# Stepwise mutation of a nanobody against RuvA

The target was the Holliday junction branch migration complex subunit RuvA from Candidatus Kryptonia.

Target sequence: MIFALEGKVVSKSPTEVVIDVGGVSYLVYIPVTVYDKIGDVGSNVKLYTYLIVKDEEMFLYGFSSVEEREFFKLLISVSGIGPKMAQAIMSGMSVEELKNSIVQGDVSTLVSIPGVGKKTAERVIVELRDKIAKIEFAGKPLEFISSDQVEVRNEALLALISLGFTRQVAEKAIRLAIKENEKKEFTVEELVKLALRHVTSR

Starting nanobody, numbered sequentially rather than by an antibody scheme: QVQLQESGGGLVQPGGSLRLSCAASGSAFSIYYIGWYRQPPGKQREWVATILYNGRTHYADSVKGRFAISRDNAKNTVYLQMNDLKPEDTAVYYCNAHLGDTESWGQGTQVTVSS

All structures and changes in binding described here were computed, not measured.

## 1. H58N

Binder H58, in CDR2, rested against target V32 and hydrogen-bonded to target D36. Taken alone, H58N was predicted to bind about as tightly as the starting design, which remained the reference. Asparagine kept the bond to D36 and lay against target Y35 instead of V32, so one polar side chain apparently substituted for another.

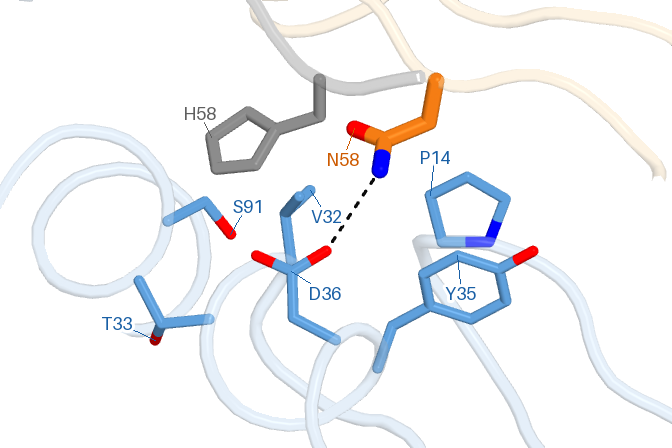
H58N near target V32, Y35 and D36, with the old side chain in gray, the new one in orange and target residues in blue. Each close-up shows one of several predicted models, with close polar atoms joined by dashes; only those that persist from model to model count as bonds in the text.

## 2. S30M

Binder S30, in CDR1, only grazed target P114. Predicted engagement of the target persisted essentially unchanged with S30M, and the mutation was not kept. Methionine reached target G115, but this contact, probably a peripheral one, brought no evident benefit.

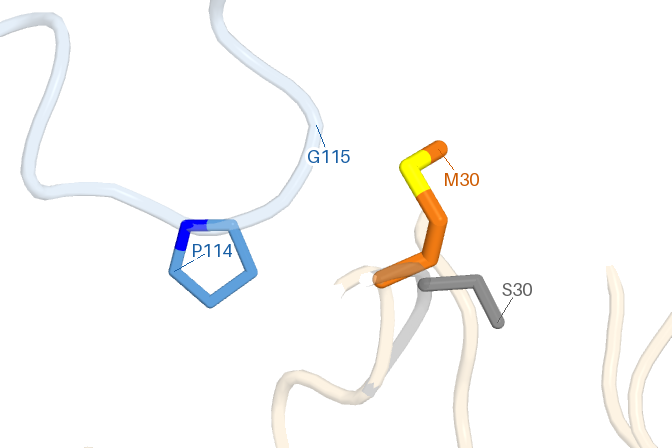
S30M beside target P114 and G115.

## 3. Y33F

Binder Y33, in CDR1, lay against target T15 and A88. Y33F was computed to be roughly affinity-neutral and was set aside. Phenylalanine retained both contacts and added target S91, suggesting that the hydroxyl was dispensable in this background.

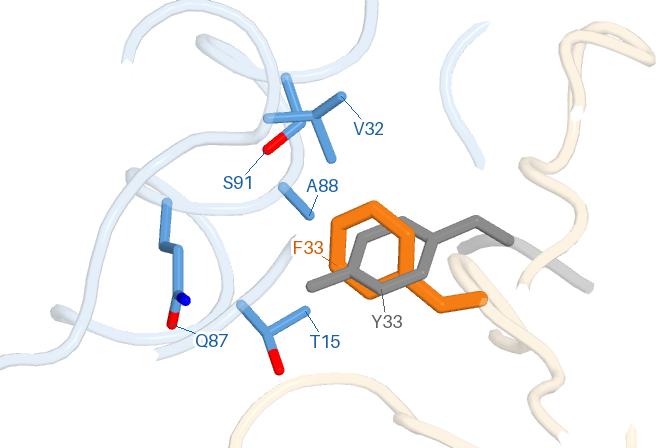
Y33F with target T15, A88 and S91.

## 4. Y33E

The same tyrosine, with its contacts to target T15 and A88, was next replaced by glutamate. The exchange left a far weaker predicted binder, and Y33 was retained. The variant could not be placed reliably on the target. Given the tolerance of phenylalanine, the likely causes were loss of the ring and introduction of a charge against a largely nonpolar surface.

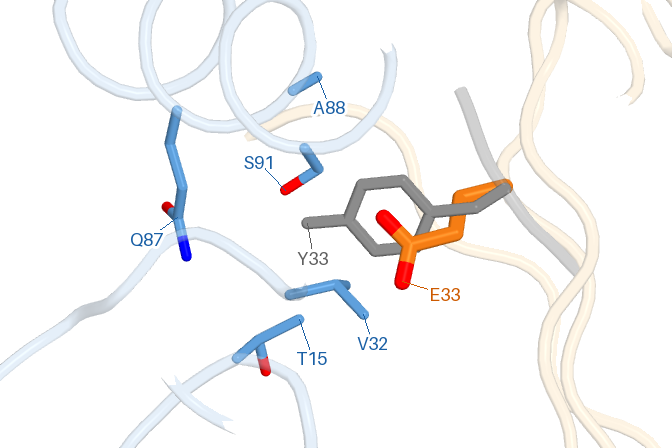
Y33E laid onto the reference pose, near target T15, A88 and S91.

## 5. Y53Q

Binder Y53, in CDR2, covered target S112, I113 and P114. The prediction for Y53Q pointed to a large loss of affinity, and the reference stood. No dependable binding mode emerged. A flexible, polar glutamine probably could not replace the broad face that tyrosine presented to this stretch of the target.

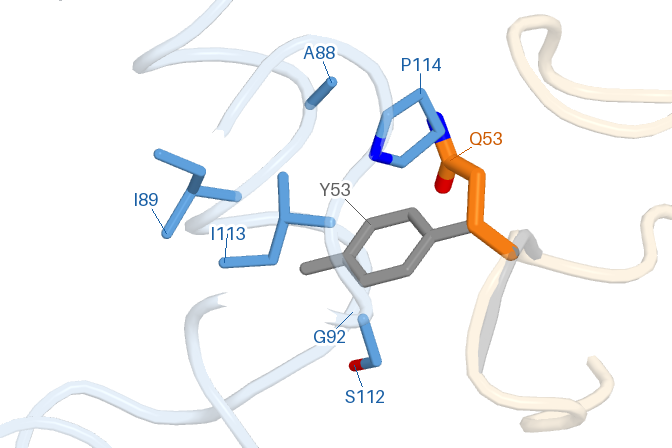
Y53Q laid onto the reference pose, near target S112, I113 and P114.

## 6. Y53I

Isoleucine was then substituted for the tyrosine that lay over target S112, I113 and P114. Predicted binding worsened, and the mutation was discarded. The placement of the binder was again uncertain. Hydrophobicity alone seemed insufficient, perhaps because a branched side chain cannot lie against proline as a flat ring does.

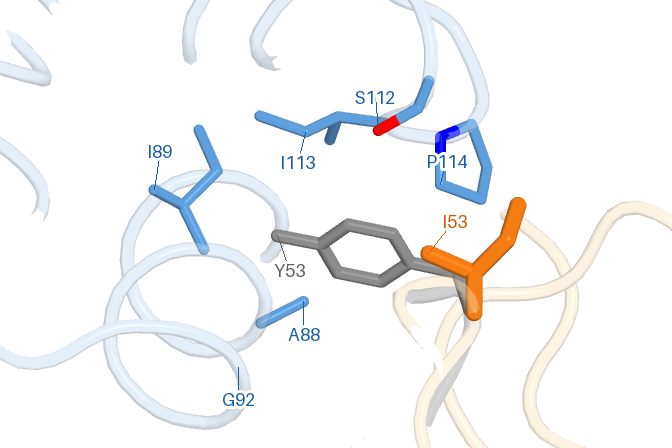
Y53I laid onto the reference pose, with target G92, S112, I113 and P114.

## 7. H58M

Binder H58, which touched target V32 and hydrogen-bonded to target D36, was changed to methionine. On its own, H58M was expected to bind far more tightly, and the variant became the reference. Methionine gave up the hydrogen bond and nestled among target P14, V32 and Y35. Binder W47, T50 and L52 gained contacts with target S13, P14 and V32, respectively, while binder N54 lost its hydrogen bond to the target G92 backbone. A pliable, nonpolar side chain presumably suited this hydrophobic patch better than histidine or asparagine had.

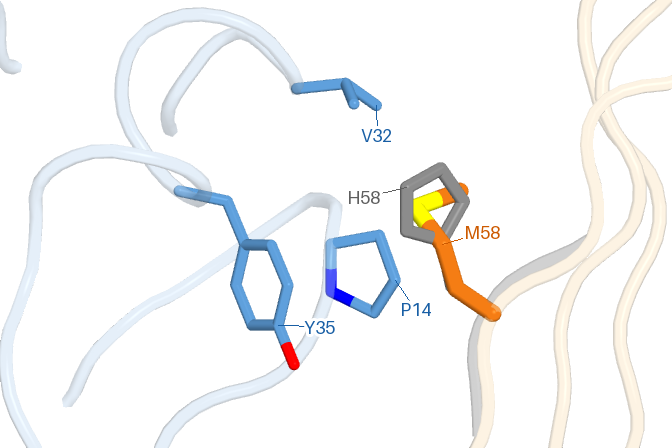
H58M among target P14, V32 and Y35, with the old binder laid onto the new pose.

## 8. Y53H

In the new reference, binder Y53 contacted target G92, I113 and P114. Modelled engagement held about level with Y53H, and tyrosine was retained. Histidine kept only the P114 contact; elsewhere, binder H98 reached target K84, while binder Y32 and Y33 lost target M85 and A88, respectively. Together with the glutamine and isoleucine results, obtained before H58M, this suggested that a flat ring against P114 was the important feature.

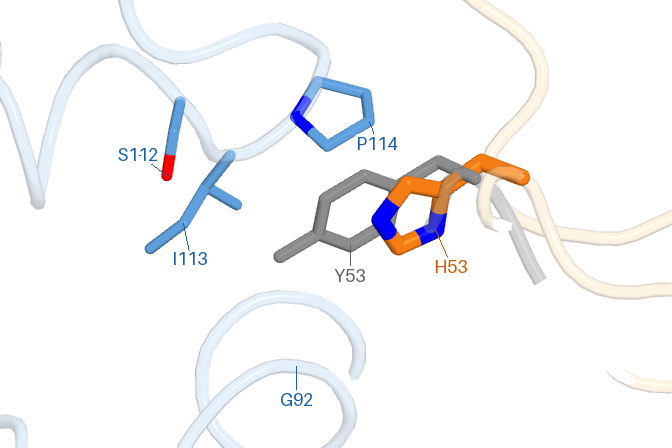
Y53H beside target G92, I113 and P114.

## 9. R56H

Binder R56, in CDR2, formed a salt bridge with target D36 in the reference. R56H was computed to be affinity-reducing and was not adopted. Histidine made no persistent contact with the target. Being shorter and mostly uncharged, it probably lacked both the reach and the charge to pair with the aspartate.

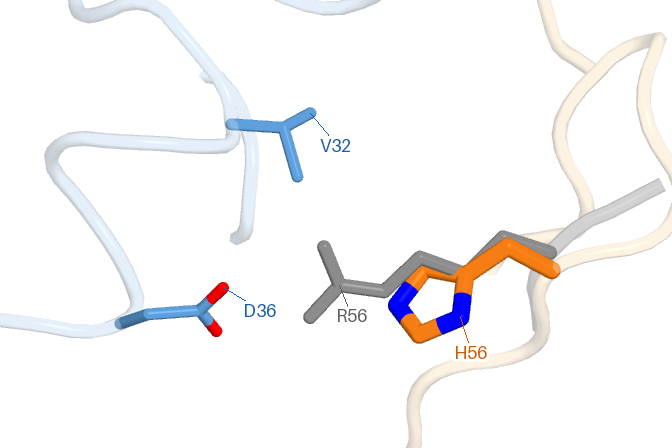
R56H near target V32 and D36.

## 10. T50S

Binder T50, in CDR2, pressed against target P14. Introducing T50S gave a stronger predicted binder, which became the reference. Serine only brushed P14, and binder Y33 now contacted that proline instead of target A88. Binder Y32 gained target S91 but lost target M85 and a hydrogen bond to the target P114 backbone. Removing the threonine methyl group may have relieved crowding and let P14 settle against Y33.

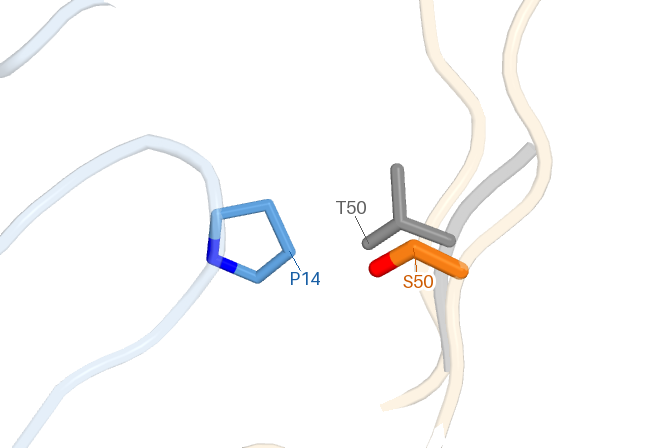
T50S beside target P14.

## 11. I31N

Binder I31, in CDR1, made only marginal contact with target P114. The calculation indicated a large loss of affinity for I31N, and isoleucine was kept. Asparagine was equally marginal at P114, but the binder shifted on the target: its Y32 lost target A88 and S91, and its Y33 lost target P14. The contacts at position 31 did not explain the result; isoleucine may have supported the shape of CDR1.

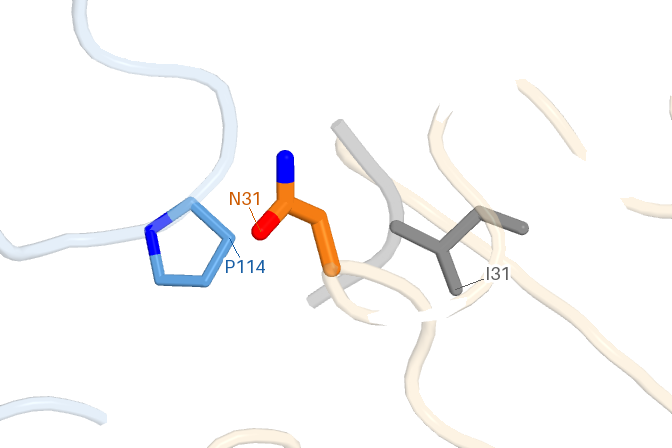
I31N beside target P114.

## 12. G100L and D101E

Two CDR3 residues were mutated together. Binder G100 formed a backbone-to-backbone hydrogen bond with target M85, while binder D101 hydrogen-bonded to the backbone of target G82, K84 and M85 and lay against G82 and M85. Predicted binding improved, and the double mutant became the reference.

Leucine preserved the backbone bond and added side-chain packing with target M85, G115 and V116. Glutamate lost the aspartate's hydrogen bonds and merely skimmed target K84, and binder E103 lost a salt bridge to that lysine. Binder Y53 regained target S112 and I113. New nonpolar packing plausibly outweighed the lost polar contacts, but neither mutation was tested alone, so neither could be credited separately.

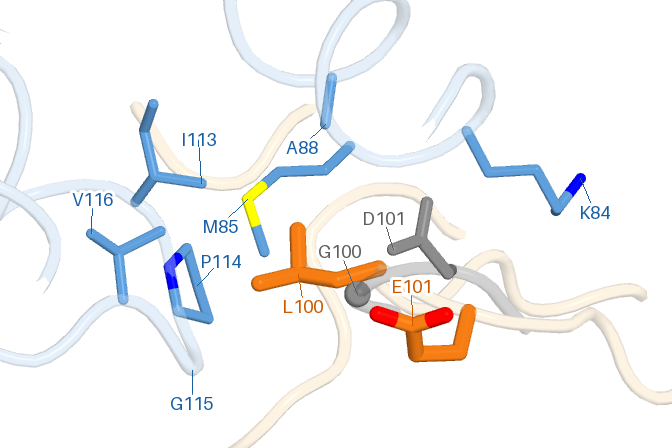
G100L and D101E with target K84, M85, G115 and V116.

## 13. I31N

I31N was introduced into the updated reference, where binder I31 still scarcely reached target P114. This variant was predicted to bind less tightly and was not retained. Asparagine made closer contact with P114, yet binder Y32 lost target A88 and P114, and binder Y33 lost target P14. The disturbance of both tyrosines in two backgrounds was consistent with an indirect, structural role for isoleucine.

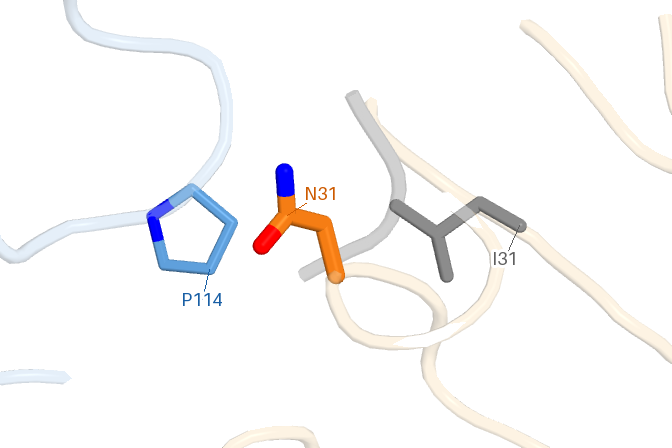
I31N next to target P114.

## 14. S50T

Binder S50, in light contact with target P14, was returned to threonine. Predicted engagement waned sharply, and serine stayed. Threonine again pressed on P14, while binder Y33 left that proline and hydrogen-bonded to target S91, and binder L100 lost target V116. The result mirrored step 10 and supported the inference that a smaller residue here left room for better packing around it.

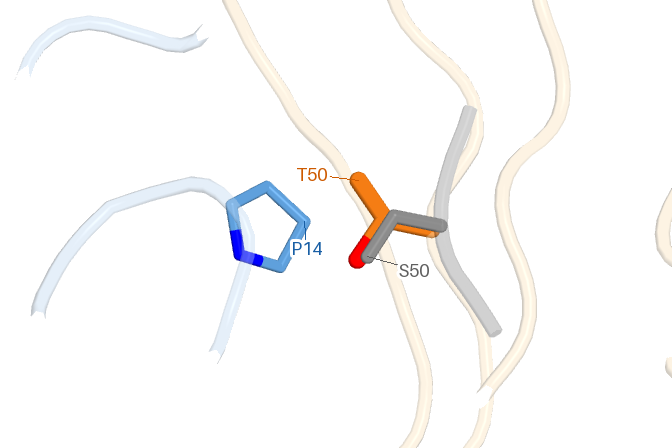
S50T next to target P14.

## 15. H98L

Binder H98, in CDR3, rested on target T15. H98L was classed as roughly neutral for predicted affinity, and the reference was unchanged. Leucine made the same contact, suggesting that the site accepted a side chain of similar bulk without requiring the polarity of histidine.

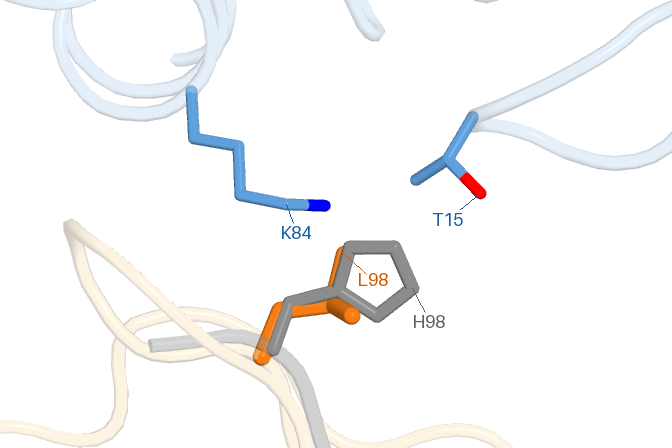
H98L with target T15 and K84.

## 16. T102D

Binder T102, in CDR3, lay just within reach of target K84. Replacing it with aspartate produced a far weaker predicted binder, and the mutation was dropped. D102 formed a salt bridge with K84, but the binder shifted. Its Y33 moved to target V32, its Y32 lost target A88 and P114, and its Y53 lost target G92. The new ion pair apparently did not compensate for the displaced aromatic contacts.

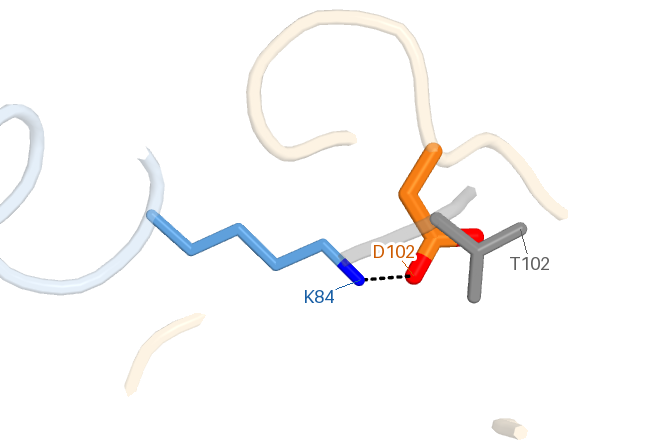
T102D beside target K84, with the old binder laid onto the new pose.

## Final design and interface preferences

The best design was the reference established in step 12, carrying T50S, H58M, G100L and D101E. It was predicted to bind far better than the starting nanobody, and its interface was modelled with confidence.

Final sequence: QVQLQESGGGLVQPGGSLRLSCAASGSAFSIYYIGWYRQPPGKQREWVASILYNGRTMYADSVKGRFAISRDNAKNTVYLQMNDLKPEDTAVYYCNAHLLETESWGQGTQVTVSS

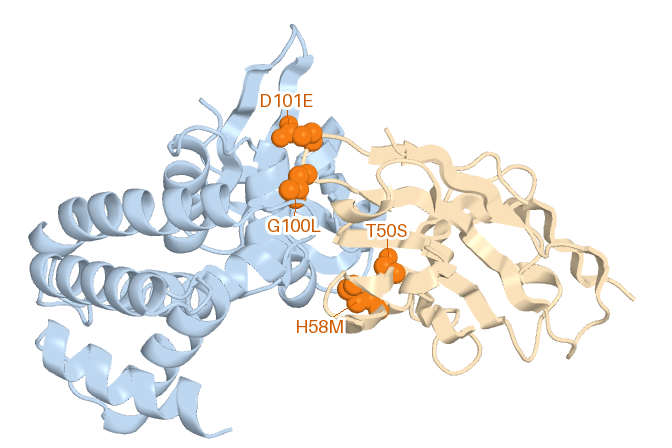
The final complex, with the target in pale blue, the binder in pale orange and the side chains that differ from the start as orange spheres.

The predictions favored nonpolar coverage of two target regions. Around target P14, T15, V32 and Y35, they favored an aromatic ring at binder position 33, methionine at 58 and a small serine at 50, alongside binder W47 and L52, which were never varied. Around target M85, A88 and S112 to V116, they favored a flat ring at binder position 53 and leucine at 100, the latter tested only together with E101; the unvaried binder Y32 also contributed contacts. Arginine at binder position 56, paired with target D36, was preferred to histidine, while positions 30 and 98 tolerated the substitutions tried.

The predictions disfavored glutamate at binder position 33, glutamine or isoleucine at 53, threonine at 50, asparagine at 31 and aspartate at 102. Binder D61 remained close to the like-charged target D40, a possible repulsion that was not tested. Overall, an added hydrogen bond or salt bridge brought no predicted advantage when the surrounding aromatic packing was disturbed.